# Shaping a minibinder against a HerA barrel domain protein

The target is a helicase HerA barrel domain-containing protein from Candidatus Tectomicrobia, or possibly one domain of it. The site lies near the C-terminal end of the sequence, where helices and a connecting loop present hydrophobic side chains bordered by positive charges.

Target sequence: MEETEIGEVIGSSNTEFIAESSLLHNPPPFGSFIKVDGREPIYAVVINAYTHSLEPNRLAIAYHRSEQELRDEQPQIFELLKTKFEAVIIGHEQDGTIRHRLPPQPPRLHSFVHTCSPIEVRRLTSQLRFFRFLLAVEKAPRDELIAGVIRAAYTVRDGERSFLVHAGKELVRLIGDDYEMLSSILHRIQD

Starting binder, 64 residues: MSSTLNFILEIYESLLKEIKEIKKKIKGGDEDAKKKLKKLIKMAAIIFILILEIIREMEEEDEQ

Structure prediction before any mutation:
């Protein structure tokens, strides 16, 4: 499968970025692997998405119409809406190798964002040291995030059972005796 | 629940295999292997406790 352009960076730091989605109401899924374009791409995982009006601090108005009726009768309303997504950075390319550490510079504003290809996901998940970045996320439920990331990688890796076992061992190593968190993640992987 | 128990048992078995293999290296005097063994044993203990908790939860659910 090929990479798909899905957004444009509109805010960034060394640890995370915000992008505007290319499609209204259709941002990349929570927990999916994405990358910021460049000579040395920056890799990230989606942790949040939302849709809002270009008029800050205003909620959308309830029109009591179906989406199709509204698009047919008042299409201009949708020109004011933007979907954005937030992602946590998990690594970057350096000298042809994926480094599971923060990039020296934040993603550049207006850089394009793509989904990661299956090959890139396999490369990213050949080592699981990046789980430490997921464990540091505070904006989203960490157990759902980590379990979702593991399930997405498992699917890309054609259901390799050894990958799940490797991921479980890494979680035990990183989380230790926080039994509630560890149990929650491990149960969610099997859901 | 049984699928989660099976998954956790696989993790446990993998840890026990690693422990067995690292013990062979310790007989050769590898000090890094001794540190790894201690960490693996701690990880195995954590998984064992989770196995016990899951079995207890399954027994409670069956009683409802």
């Amino acid at each position: 499968m090929e990479e798909t352009e899905i957004g444009e960076v509109i805010g960034s730091s060394n640890t995370e970025f915000i992008a505007e989605s290319s499609l209204l109401h259709n941002p990349p899924p929570f927990g999916s692997f994405i990358k910021v374009d460049g000579r040395e791409p920056i890799y990230a995982v989606v942790i949040n998405a939302y849709t809002h009006s270009l008029e800050p601090n205003r909620l959308a108005i309830a029109y009591h119409r179906s989406e199709q009726e509204l698009r047919d009768e008042q299409p201009q309303i949708f020109e004011l809406l933007k979907t954005k997504f937030e992602a946590v950075i998990i690594g970057h390319e350096q000298d042809g190798t994926i480094r599971h550490r923060l990039p020296p510079q934040p993603p550049r504003l207006h850089s394009f964002v793509h989904t990661c290809s299956p090959i890139e996901v396999r490369r990213l998940t050949s080592q699981l040291r990046f789980f430490r970045f997921l464990l540091a996320v505070e904006k989203a439920p960490r157990d759902e995030l980590i379990a979702g990331v593991i399930r997405a990688a498992y699917t890309v890796r054609d259901g390799e059972r050894s990958f799940l076992v490797h991921a479980g061992k890494e979680l035990v190593r990183l989380i230790g005796d926080d039994y509630e968190m560890l149990s929650s993640i491990l149960h969610r992987i099997q859901d | 629940m049984s699928s989660t128990l099976n998954f956790i048992l696989e993790i446990y078995e993998s840890l026990l295999k690693e422990i067995k293999e690292i013990k062979k290296k310790i007989k050769g005097g590898d000090e890094d292997a001794k540190k790894k063994l201690k960490k693996l044993i701690k990880m195995a203990a954590i998984i064992f406790i989770l196995i016990l908790e899951i079995i207890r939860e399954m027994e409670e659910e069956d009683e409802q």

All structures here are computed rather than measured, so read every effect on binding as a prediction.

The binder uses two helices. Helix 1 meets target residues including R161, L164, K169 and L186, while helix 2 covers V172, R173 and Y179. Both reach the target's H187. Each design is made from the best one so far, called the parent, and every change is in the binder.

## Around the target's H187 and R161

Do T4V, E10R and I54L together help or hurt? They hurt badly in the prediction. In the parent, binder residues T4 and I54 rest against the target's H187, and E10 forms a salt bridge with the target's R161. The new design cannot be placed reliably on the target, so its contacts are unknown. Repulsion between two arginines is plausible, but the three changes cannot be separated. The starting design remains the parent.

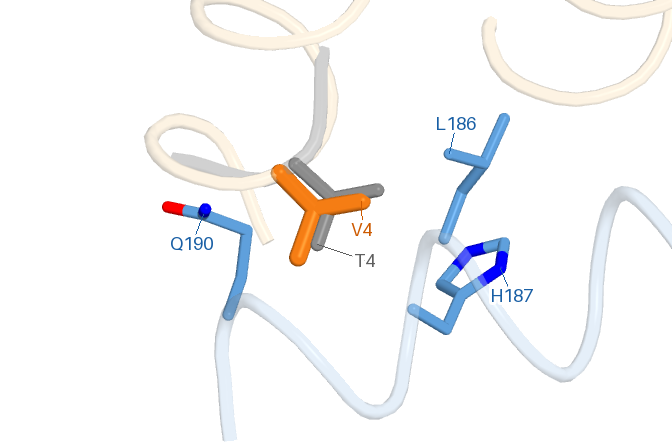
T4V overlaid on the parent's pose, with the old side chain gray, the new one orange and target residues L186, H187 and Q190 blue. Only one of the repeated predictions is pictured each time, with dashes for its possible hydrogen bonds; the discussion ignores those that don't recur across predictions.

What happens to binding when the binder carries I54Q? Predicted binding improves. On helix 2, isoleucine only packs against the target's H187, whereas glutamine forms a hydrogen bond with it. An amide probably suits the polar histidine ring better than a hydrocarbon does. Elsewhere, binder I11 replaces I8 against the target's L186, and binder K39 no longer holds its charge close to the target's R173. This design becomes the parent.

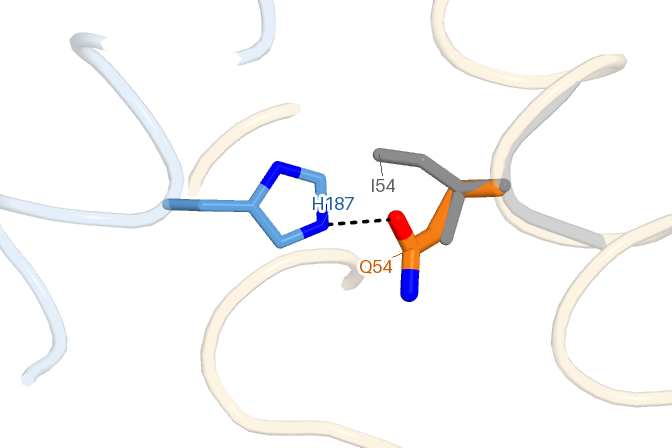
I54Q beside the target's H187.

## Helix 1 along R161 and K169

With E10V, is binding tightened or loosened? Greatly loosened, by the look of the model. The glutamate packs against the target's R161 and pairs with its charge, while the short, neutral valine only grazes R161 and V165. Binder I11 also loses its contact with the target's L186. In this parent, the salt bridge may help keep helix 1 seated.

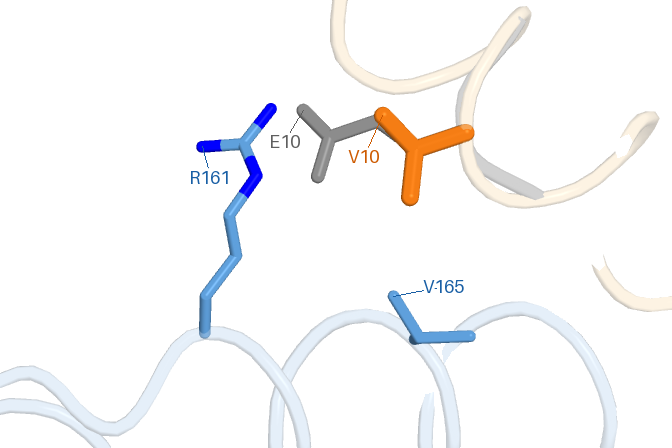
E10V with target residues R161 and V165.

What consequence does E10H have for binding? Binding is predicted to become much weaker, and no dependable bound arrangement emerges. Histidine is polar but mostly uncharged at neutral pH, so it cannot reproduce the salt bridge to the target's R161. Polarity alone seems an inadequate substitute here.

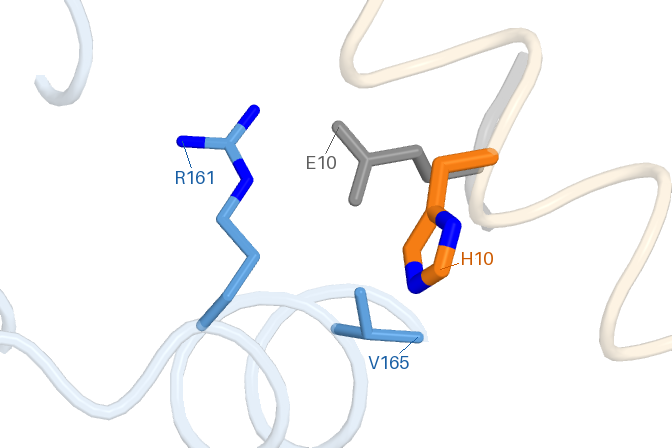
E10H overlaid on the parent's pose, near target residues R161 and V165.

Does E18M damage binding? It does; computed binding suffers severely. Further along helix 1, the parent's E18 forms a salt bridge with the target's K169. Methionine has a similar reach but no charge, and the model no longer settles on a position for the binder. This single change suggests that an acid opposite K169 matters.

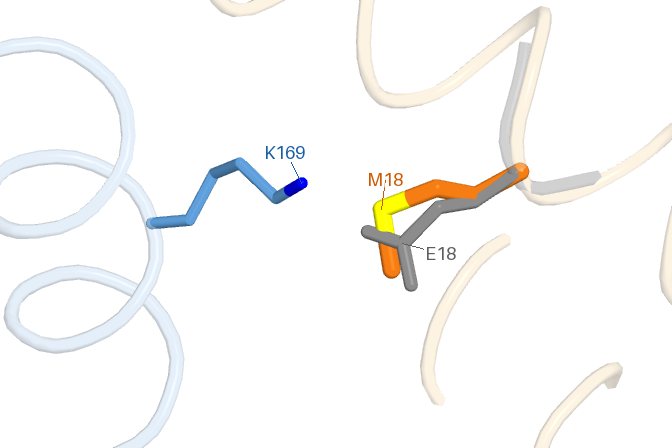
E18M overlaid on the parent's pose, next to the target's K169.

## Where the two helices cover the site

Does the combination of E10I, I11F and L50I favor or disfavor binding? It strongly disfavors modeled binding and leaves the binder's placement uncertain. E10I removes the charge that pairs with the target's R161. Binder I11 lies against target residues G168, K169 and L186, where a phenyl ring may be too bulky. L50I moves a branch point in a side chain that packs against the target's Y179 and L182. Any of these could contribute.

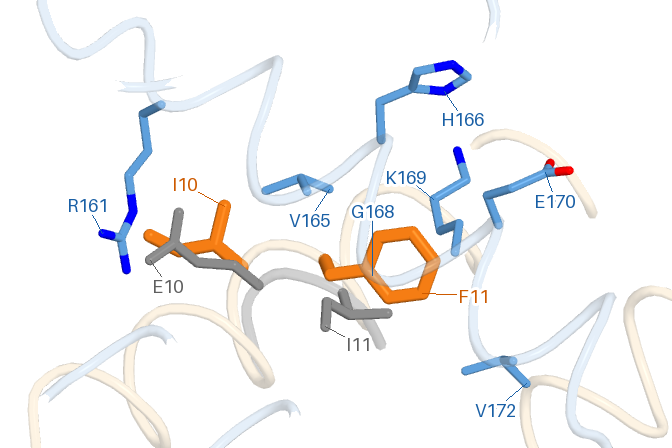
I11F and E10I overlaid on the parent's pose, among target residues including R161, V165, G168 and K169.

Does M43L help or hurt? It is predicted to hurt a great deal. The parent's M43 extends from helix 2 across the target's K169, V172 and R173. Leucine is also hydrophobic, but shorter and branched, so it may not follow that surface as a flexible methionine can. There is no trustworthy complex in which to check this idea.

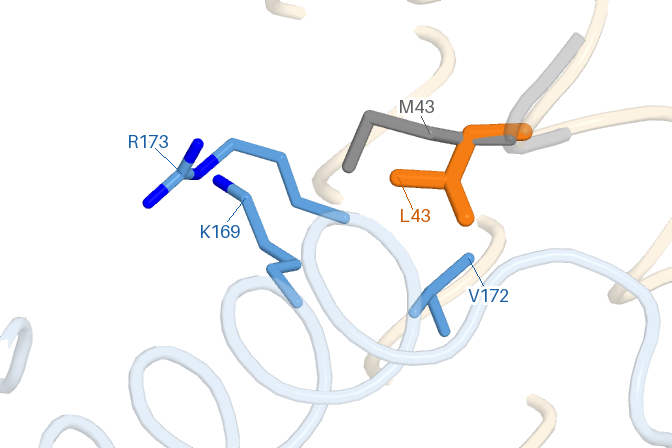
M43L overlaid on the parent's pose, with target residues K169, V172 and R173.

## The first turns of helix 1 and other contacts

What happens to binding with S3H, T4E and F7Y? Predicted binding deteriorates sharply. In the parent, S3 brushes the target's Q190, T4 lies against its H187, and F7 sits among its L164, L186, I189 and Q190. The changes add a ring, a negative charge and a hydroxyl to one short stretch. The design has no clear docked position, so contacts cannot show which addition is costly.

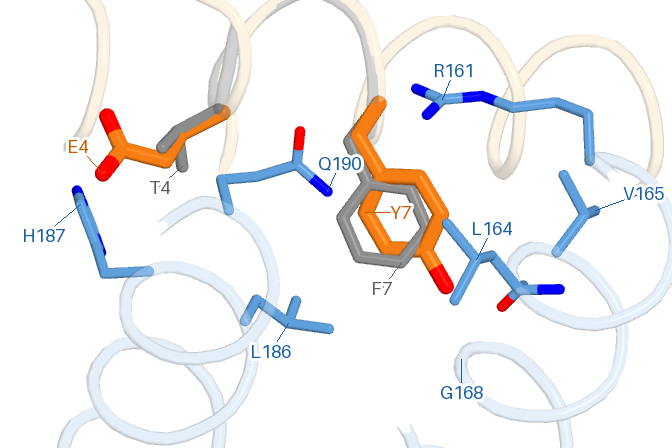
F7Y and T4E overlaid on the parent's pose, with target residues including L164, L186, H187 and Q190.

With T4S, E10R and I49Q, is binding tightened or loosened? Much loosened, according to the prediction. Binder R10 puts a positive charge beside the target's R161, where there was a salt bridge. The packing of binder position 4 against H187 and of position 49 against Y179 dwindles to glancing contact, and binder I46 loses the target's D177. Charge repulsion and thinner packing are both plausible causes.

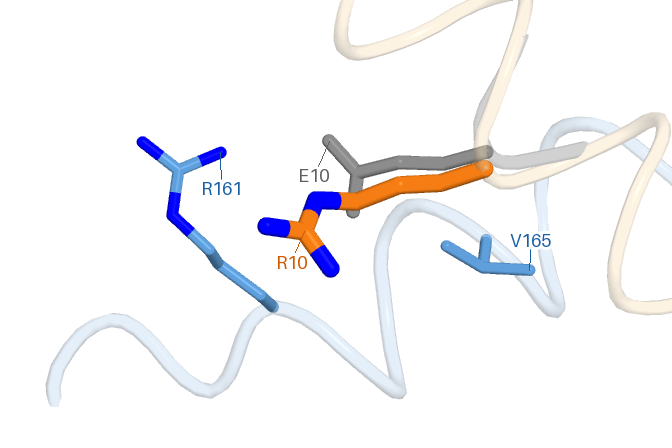
E10R with target residues R161 and V165.

What consequence do T4V, F7Y and E18D have for binding? Predicted binding becomes stronger. Binder V4 keeps the contact with the target's H187 and adds packing against Q190. Y7 retains all of the phenylalanine's partners and gains a hydrogen bond to the backbone of the target's L164. D18, though shorter than glutamate, preserves the salt bridge with the target's K169. The gain comes even though binder K39 again brings its charge near the target's R173.

The added packing and hydrogen bond are likely contributors, but no change is tested alone. T4V and F7Y each appeared earlier in a much poorer design, which shows that a losing combination need not rule out its parts. All three changes join I54Q in the new parent.

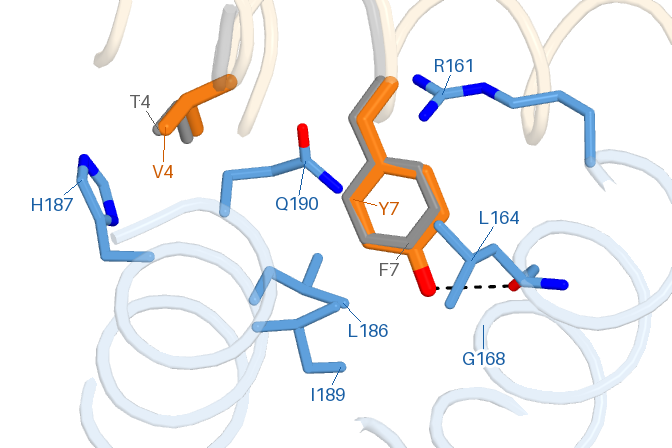
F7Y and T4V with target residues including L164, L186, H187, I189 and Q190.

## Helix 2 beside R173 and the target's loop

Does I46T damage binding? It doesn't; modeled binding is about the same. The smaller threonine keeps isoleucine's contacts with the target's V172 and Y179 but gives up G176 and D177 in the loop. Those loop contacts therefore seem to add little. With no clear gain, the parent keeps I46.

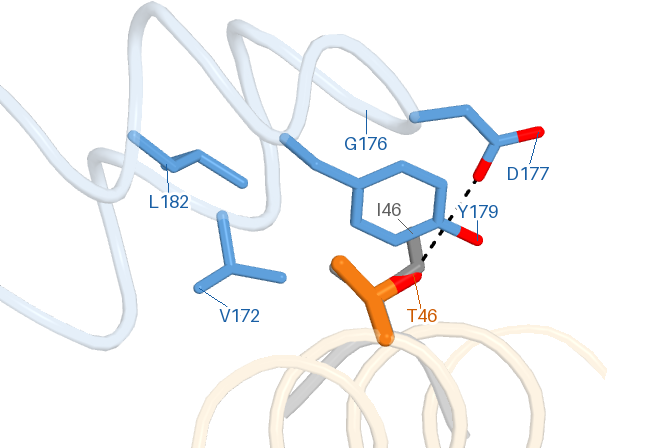
I46T with target residues V172, G176, D177, Y179 and L182.

Does K39M favor or disfavor binding? It does neither in the prediction. Methionine removes the positive charge beside the target's R173, but it also loses lysine's packing there and finds no steady partner. Binder M43 gains a contact with the target's K169. These effects may cancel, or each may be small. K39 stays.

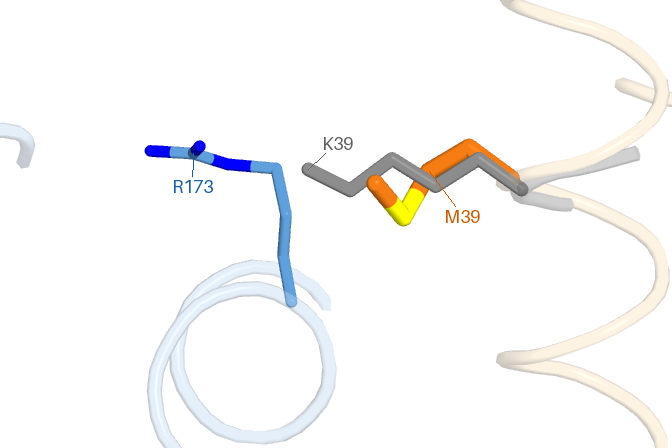
K39M near the target's R173.

## Helix 1 from Q190 to R161

Do S3A, Y7G and D18N help or hurt? They hurt predicted binding severely, and no reliable complex remains. Y7G deletes the ring that packs against the target's hydrophobic patch, along with the hydrogen bond to L164, and glycine also tends to destabilize helices. D18N removes the charge facing the target's K169. Both look more damaging than the change at binder S3, which only skims the target's R161 and Q190, though their shares are unknown.

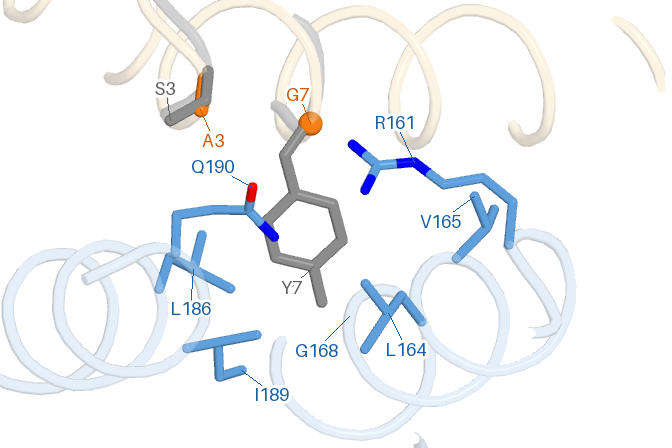
Y7G and S3A overlaid on the parent's pose, with target residues including L164, L186, I189 and Q190.

What happens to binding when the binder carries S3T? Binding is expected to stay level. With its extra methyl group, threonine packs against the target's Q190, which serine hardly reaches. More contact at this edge apparently brings little, and the change is not kept.

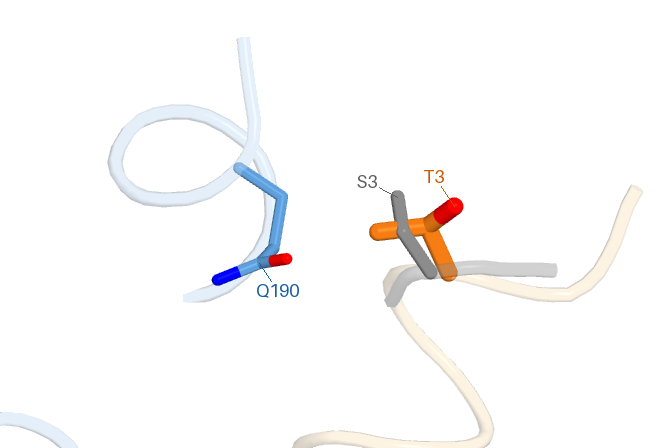
S3T beside the target's Q190.

With V4L, is binding tightened or loosened? Seemingly neither, as modeled. Leucine keeps valine's contacts with the target's H187 and Q190 and also reaches L186, but binder Q54 loses its hydrogen bond to H187. A gain on one helix may be offset by a loss on the other. The parent keeps V4.

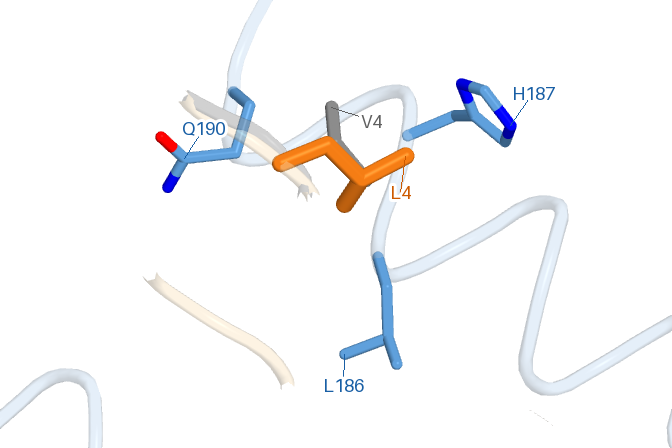
V4L with target residues L186, H187 and Q190.

What consequence does E10L have for binding? Essentially none is predicted. Leucine gives up the salt bridge and makes only light contact with the target's R161 and V165, while the charge of binder K39 is no longer close to the target's R173. Valine made similarly light contacts in an earlier parent and fared far worse, so these contacts do not explain the difference. Leucine's greater preference for helices may matter, or the improved parent may depend less on the bridge. E10 is retained.

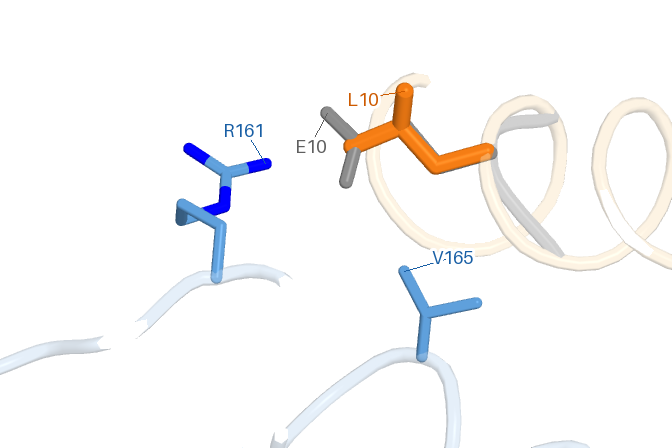
E10L with target residues R161 and V165.

## The whole interface

The best design carries T4V, F7Y, E18D and I54Q. Its predicted binding is far better than that of the starting design, and its interface is modeled with confidence.

Final sequence: MSSVLNYILEIYESLLKDIKEIKKKIKGGDEDAKKKLKKLIKMAAIIFILILEQIREMEEEDEQ

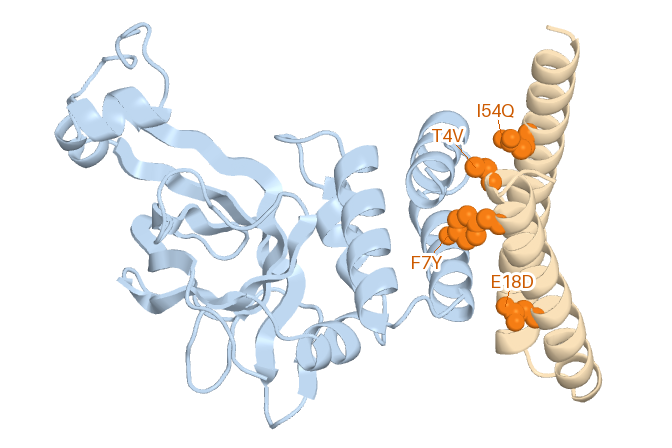
The final complex, with the target pale blue, the binder pale orange and the side chains that differ from the start as orange spheres.

On helix 1, the predictions favor an aromatic ring at position 7 against the target's L164, L186 and I189, with tyrosine adding a backbone hydrogen bond. They also favor an acid at position 18 facing the target's K169, and valine or leucine at position 4. Glutamate is the safest choice at position 10, opposite the target's R161, although leucine is tolerated in the best design.

On helix 2, they favor methionine at position 43 over the target's V172 and R173, and glutamine at position 54 to hydrogen bond with its H187. Binder I11, I49 and L50 supply hydrophobic packing that is sensible to keep, though they are changed only in combinations. Binder positions 3, 39 and 46 each tolerate the single change tried there.

The predictions argue against placing a positive charge opposite the target's R161, neutralizing binder position 18, stripping the ring from position 7, or assuming that leucine can stand in for methionine at position 43.